Tuning a minibinder against a bacterial GIY-YIG domain-containing protein

The target is a bacterial GIY-YIG domain-containing protein: MEFKKISGFDFVKIGEAYFSNKELKATHAGKSLENWKLKLKLVVNENILNAEQSAYLVLKDNTILYVGYFSNSFKERWWKKKGYFWHGDKLDNEVNALVKSGYNVTVWISVNPYIGKINISKHIEDAIIMEYADKGIINKVGKKINKNSANTLSVREILNIQK

The starting binder is: GVDVEAFIAEISEAAKRDGELTLSAVQRIIKSFYPDSLPAPVVYFLAREFIRELRRIRRSDSSLSVEELFKRAYRYFLALYLDYLASQ

Backbone model:
């Protein structure tokens, strides 16, 4: 197995993006048939489909392209569509272009995303988005983390002063 | 060890200066007191949990002094930090 440490956490390579050579029927109204050929080849045991509550990375060669998180299983997040690499139009389109251009696009998941008994996969995702915001990731940056009211506490709340 | 009174003072000053205690401010203060040992996801987690705990305590006991509020939230933060160290 191939490992990489990102932001102090270990990630294991689980798959490589590729295009299927299979011909697809034109039955998917409004969707690009090219993206339906984009698949993920697992390079680890299929047990990985049952992995839960993990952060994941999509790498372009050795550079982080995208970071995400899944709360259910990897299967529910990625394999639900029968091995298609369907994540959202922006990521799928970007991976499509990169694979066609000859880049190695790979998917990695966090191995041990815990502090004590607390799973922090979501915190790992958020922190990597912040850390890599200006380093070529395609994630939506800033609004998700710093503007969430759950992440601030007003002075009025601290002092218990009525509004 | 870390000077608890200094940590609490920095939190209080940041809240006064900004009109609110932000995740970014708490992260900076944690990094100031624990500069070389904590990965960014851990700093983010600890900062978020500190703010959540402050809110939880204040909602459960509206009569606590600000000093006691911060000391109790710090004890929770310290427990999480020690859990992280134990896992290394």

Every structure and binding change here is computed by a model, and none is measured.

The first mutant carries V66W and D83Q in the binder's fourth helix. Its predicted grip on the target loosens. W66 rests against target I158 just as valine did, gaining no new partner for its bulk, while Q83 only grazes the target loop around I115, much like the aspartate. The contacts don't explain the decline, and the starting design remains the baseline.

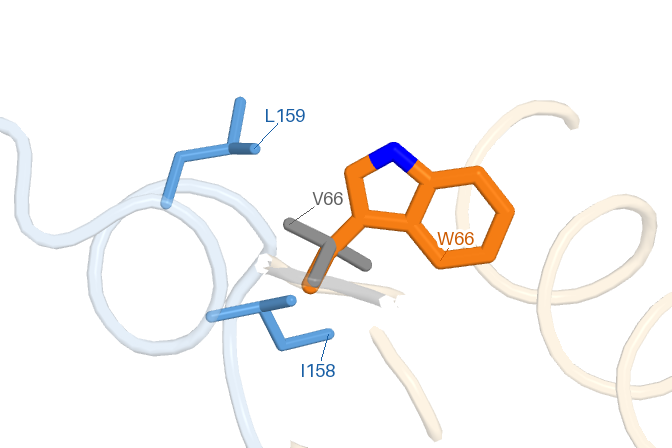
V66W beside target I158 and L159, with the old side chain in gray, the new one in orange and target residues in blue. Dashes in these pictures mark polar contacts in a single prediction; some don't hold up in repeat predictions, and the text doesn't count them.

Next come F45M, R55K and F70H. For this mutant, predicted affinity declines sharply, and the model cannot place the binder with confidence. In the baseline, F45 nestles among target I115, I118, I120 and H123, and F70 leans on target I158. R55 hydrogen bonds to the target backbone at A150 and T152, lies against L153 and forms a salt bridge with E157. Lysine keeps the charge but offers fewer hydrogen bonds, though any of the three mutations could be responsible.

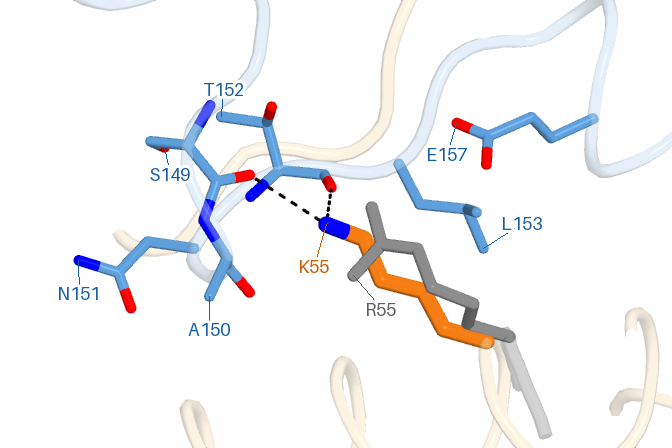
R55K with target residues S149 through L153 and E157.

With E20D, L21V and I51V, modelled binding moves far downward, again without a reliable pose. Binder L21 sits in a short strand that pairs with the target backbone at L153, next to the lightly touching E20, and binder I51 contacts target N151. All three replacements are shorter. Valine can make the same backbone bond as leucine, so lost side-chain support is a plausible cause.

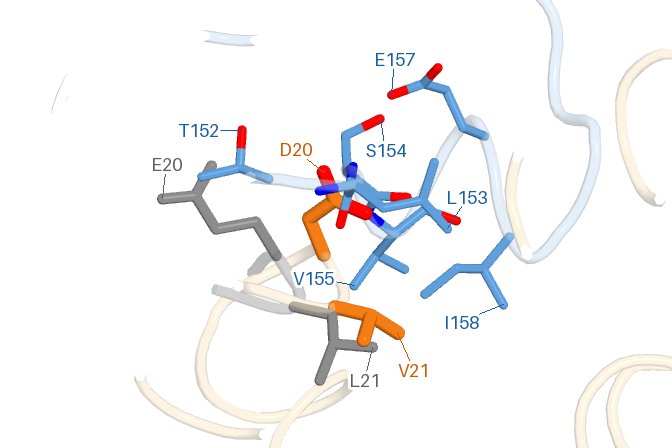
E20D and L21V laid onto the earlier design's pose, near target T152 through V155, E157 and I158.

Scoring E20R, P41A and D83T suggests better binding. At the start of the binder's third helix, P41 touched target S7, F9, I124 and A127, and the smaller alanine keeps F9 and I124. T83 settles against target I115, which aspartate only brushed, and its methyl group probably suits that greasy neighbor better than a charge does. R20 stays at the fringe, as glutamate did. The three go forward together as the new baseline.

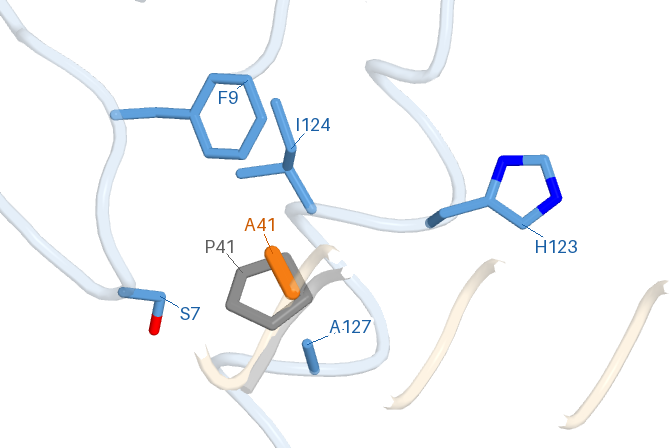
P41A among target S7, F9, H123, I124 and A127.

Adding L23I and S24E in the binder's second helix tightens the predicted grip. I23 preserves leucine's packing and backbone hydrogen bond with target N151, while the longer E24 lies against target M130, which serine hardly reached. That extra surface may outweigh two losses: binder T22's contact with target T152 and binder R55's bond to target A150. Both mutations join the baseline.

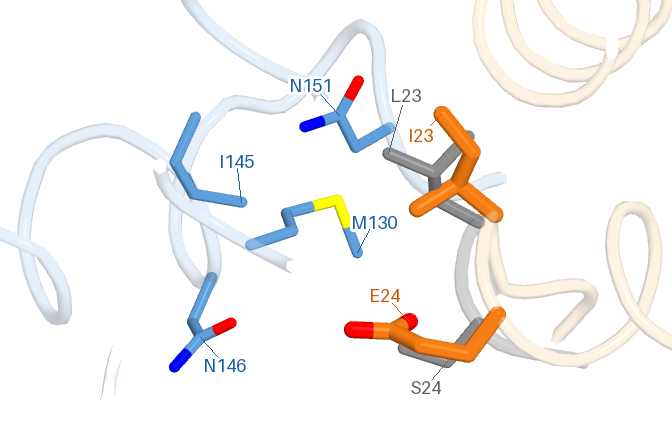
L23I and S24E near target M130, I145, N146 and N151.

For R20N with R48V, computed affinity declines. Both binder arginines touch the target only lightly here, R20 along T152 to V155 and R48 around H123, D126 and N151, and their shorter replacements reach fewer residues. Binder I23 also loses its backbone bond to target N151, which hints that the arginines help seat their neighbors. The pair is dropped.

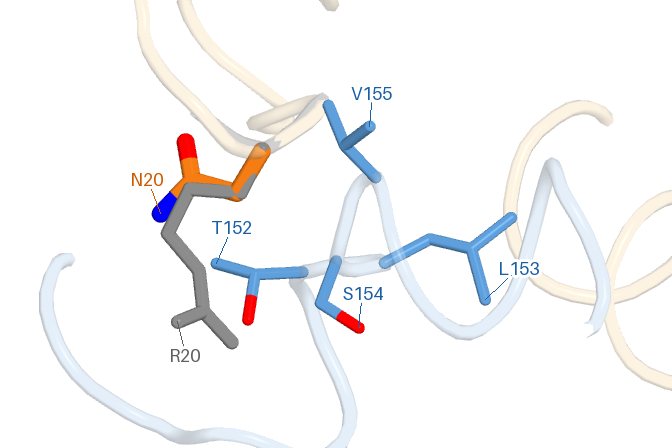
R20N alongside target T152, L153, S154 and V155.

After A40S and V42A in the third helix, modelled binding moves neither up nor down to any clear degree. Binder residue 40 trades packing on target S7 for a hydrogen bond to target E131, while trimming V42 weakens its contact with target F9 and I115. A polar gain may be offsetting a hydrophobic loss. The baseline stays.

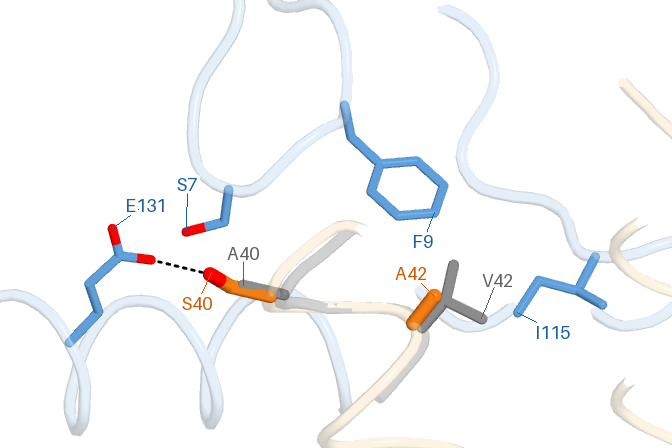
A40S and V42A with target S7, F9, I115 and E131.

Scoring P39Q and S62A, both in binder loops, suggests much poorer binding, and no trustworthy pose emerges. P39 sat against target G8, whereas S62 has no lasting target contact in this baseline. That makes proline the likelier loss, since its rigid ring may shape the entry into the third helix.

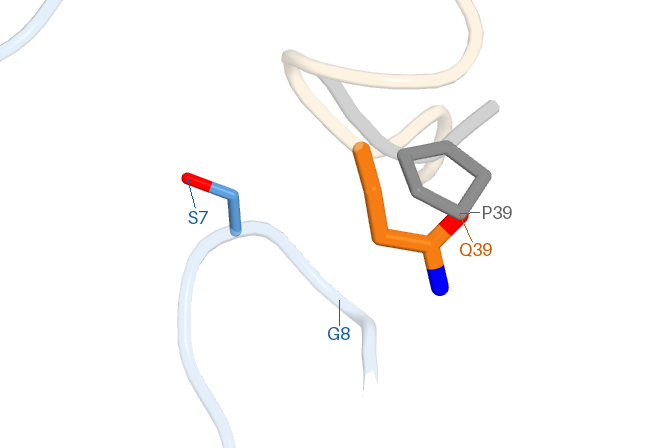
P39Q next to target S7 and G8.

With L21E and A40V, the predicted grip loosens greatly and the binder's placement becomes uncertain. Glutamate puts a charge on the strand that pairs with hydrophobic target L153. Valine puts a branched side chain, less comfortable in a helix, where alanine met target S7. Either could hurt, and neither is kept.

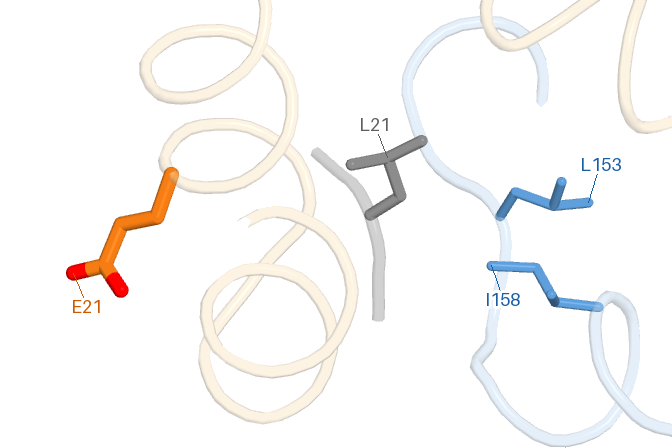
L21E laid onto the earlier design's pose, near target L153 and I158.

For E24R, Q27M and A40P, predicted affinity improves. R24 keeps glutamate's contact with target M130 and adds a hydrogen bond to target N146. M27 lies against M130 too, a good hydrophobic match where glutamine made only glancing contact. P40 retains target S7 and adds E131, and proline often suits a helix's first turn. Elsewhere, binder T22 regains target T152 and binder R48 meets target H123. The credit can't be divided, and all three enter the baseline.

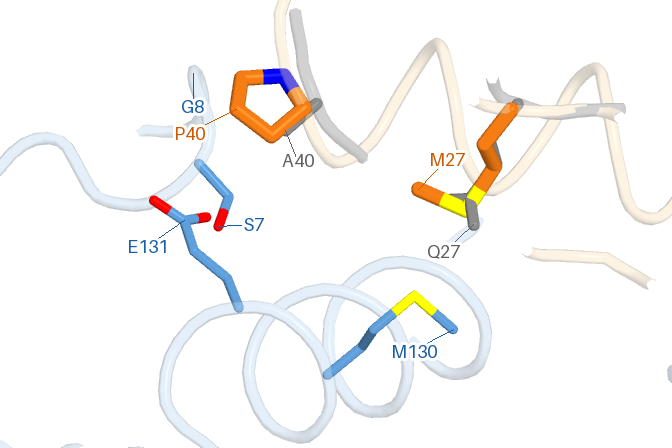
A40P and Q27M with target S7, G8, M130 and E131.

Per the model, binding moves downward after A15M, Y44Q and I51L. Binder M15 and L51 make firmer contact than their predecessors with target I158 and N151, respectively. But Y44 spanned target H123, D126, A127 and M130 and hydrogen bonded to D126 and N151, and glutamine gives up M130 and both bonds. Binder G19 also loses its backbone bond to target V155, and R20 and T22 slip off target T152. Those losses seem to outweigh the gains, so the baseline holds.

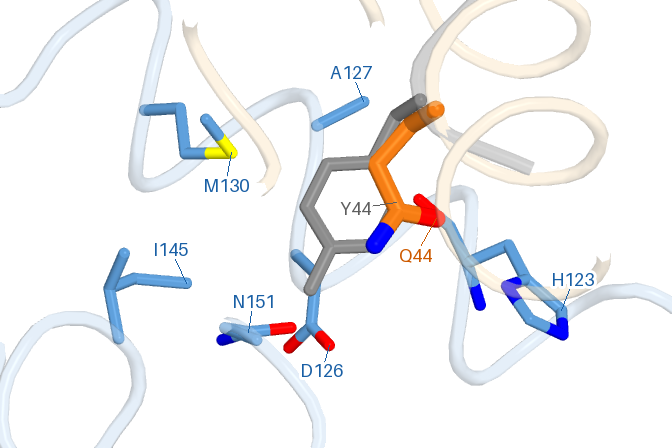
Y44Q among target H123, D126, A127, M130, I145 and N151.

Scoring R24K, F70L and L80E suggests poorer binding. K24 still touches target M130 but lacks arginine's bond to N146. In the fourth helix, L70 loses phenylalanine's hold on target I158, and E80 brings a charge near target I118, which leucine skimmed. Binder R58 and L69 gain contacts with target E157 and I158, apparently too little compensation when binder T22 and T83 also lose theirs. These mutations are set aside.

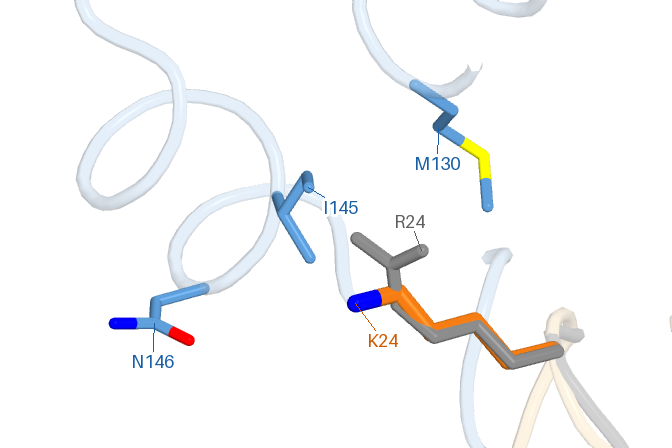
R24K near target M130, I145 and N146.

The predicted grip of the R20K and I23N mutant loosens drastically. K20 no longer packs against target T152 as arginine does in this baseline. N23 loses both isoleucine's packing and its backbone bond with target N151, and binder R48 comes away from target A150. Asparagine has a backbone too, so the hydrophobic side chain may be what holds residue 23 in position.

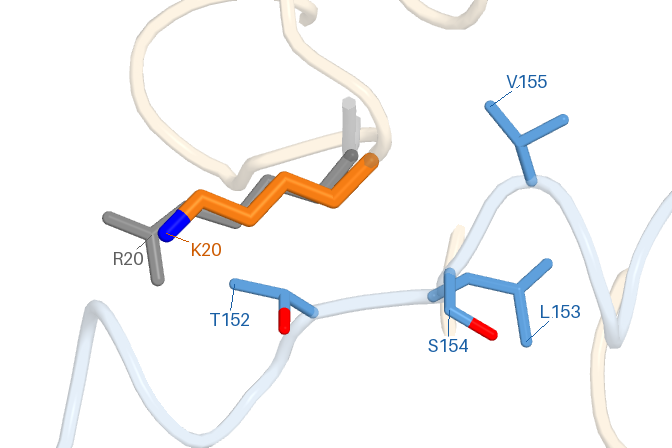
R20K alongside target T152, L153, S154 and V155.

For I23Y and P39L, computed affinity falls steeply, with no dependable pose. Tyrosine is much bulkier than the isoleucine that fitted against target N151, and leucine removes the proline ring beside target G8. Crowding and a looser binder loop are both plausible explanations.

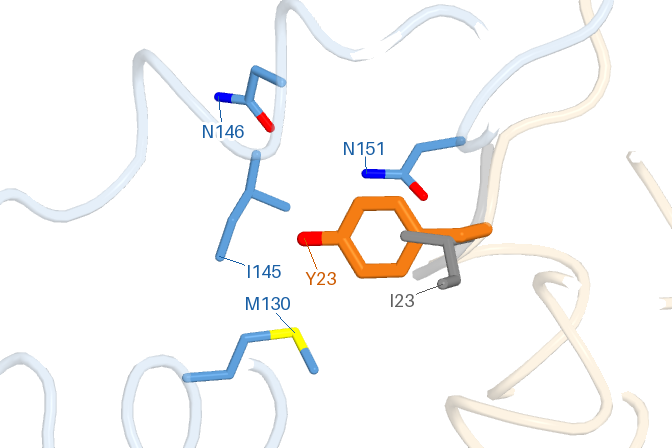
I23Y with target M130, I145, N146 and N151.

Modelled binding after L21F, P39Y and A41Y moves far downward, and the complex is not confidently predicted. Aromatic rings replace the leucine paired with target L153, the proline on target G8, and an alanine that fits against target S7, F9 and I124 and now makes a backbone bond to S7. These sites may simply lack the room.

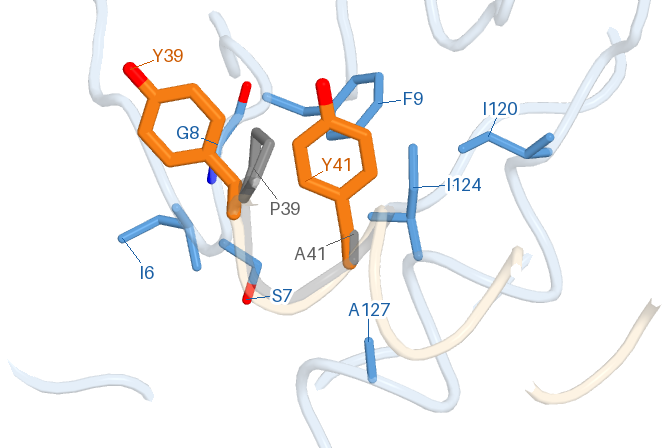
A41Y and P39Y laid onto the earlier design's pose, near target I6 through F9, I120, I124 and A127.

Scoring P40H, Y44K and R55K suggests far poorer binding, and the model finds no convincing placement. The mutant replaces the proline against target S7 and E131, the tyrosine bonded to target D126 and N151, and the arginine linking the target backbone to E157. Lysine could pair with either acidic residue, but probably cannot reproduce those wider networks.

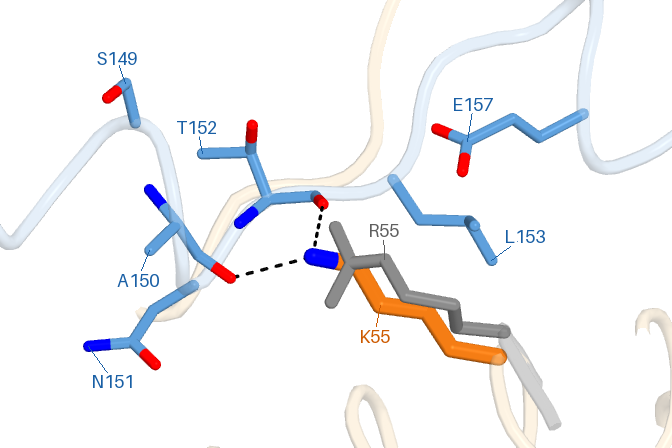
R55K beside target S149 through L153 and E157.

With P40N and A41V, the predicted grip loosens. N40 hydrogen bonds to target E131 but leaves S7. V41 adds contact with target A127 yet loses alanine's backbone bond to S7, while binder R20 and V42 lose their packing on target T152 and I115. The larger valine may nudge the helix out of place, and the baseline is unchanged.

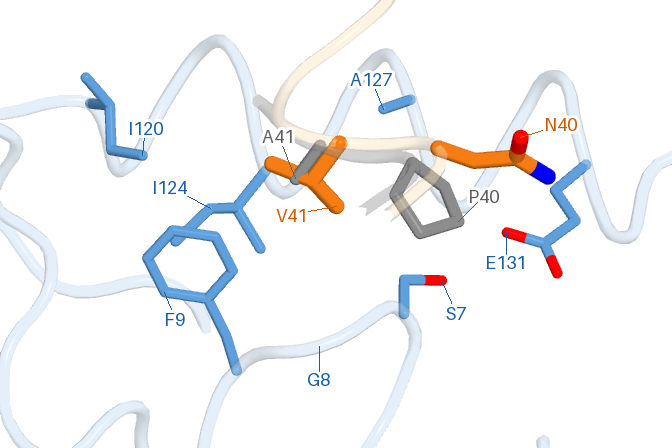
P40N and A41V with target S7 through F9, I120, I124, A127 and E131.

The best design is therefore the baseline reached with E24R, Q27M and A40P. It differs from the start by E20R, L23I, S24R, Q27M, A40P, P41A and D83T, and is predicted to bind far better, with a confidently modelled interface.

Its sequence is: GVDVEAFIAEISEAAKRDGRLTIRAVMRIIKSFYPDSLPPAVVYFLAREFIRELRRIRRSDSSLSVEELFKRAYRYFLALYLTYLASQ

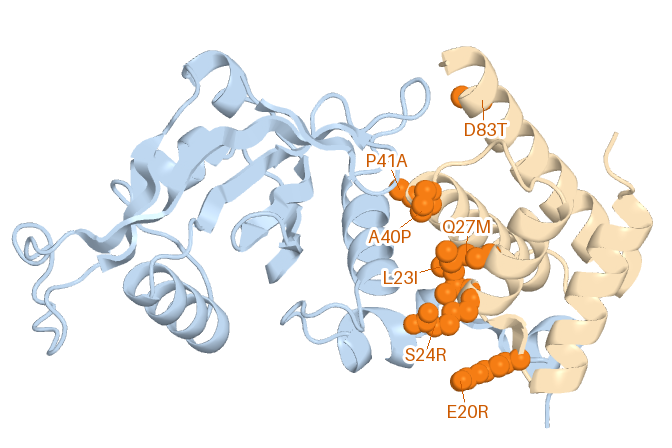
The whole final complex, with the target in pale blue, the binder in pale orange and side chains that differ from the start as orange spheres.

What does this target want? Since every mutant combines several changes, the preferences at single positions are inferences. The predictions favor backbone pairing from binder G19, L21 and I23 to target V155, L153 and N151, with leucine at 21 and isoleucine or leucine at 23. They favor long side chains at binder 24 and 27 to cover target M130, with arginine at 24 also reaching N146. Near target S7 to F9, they favor a compact run of P39, P40 and A41.

Along the third helix, the favored binder has F45 in the target's isoleucine-rich patch, Y44 bonding to target D126 and N151, R48 near N151, and R55 joining the target backbone to E157. In the fourth, V66 and F70 cover target I158, while T83 and Y84 meet target I115.

The predictions argue against replacing binder L21, P39 or Y44, enlarging A41, putting asparagine or tyrosine at 23, and swapping lysine for arginine at 20, 24 or 55. They also give little reason to chase a new contact if it comes at the cost of the backbone hydrogen bonds already in place.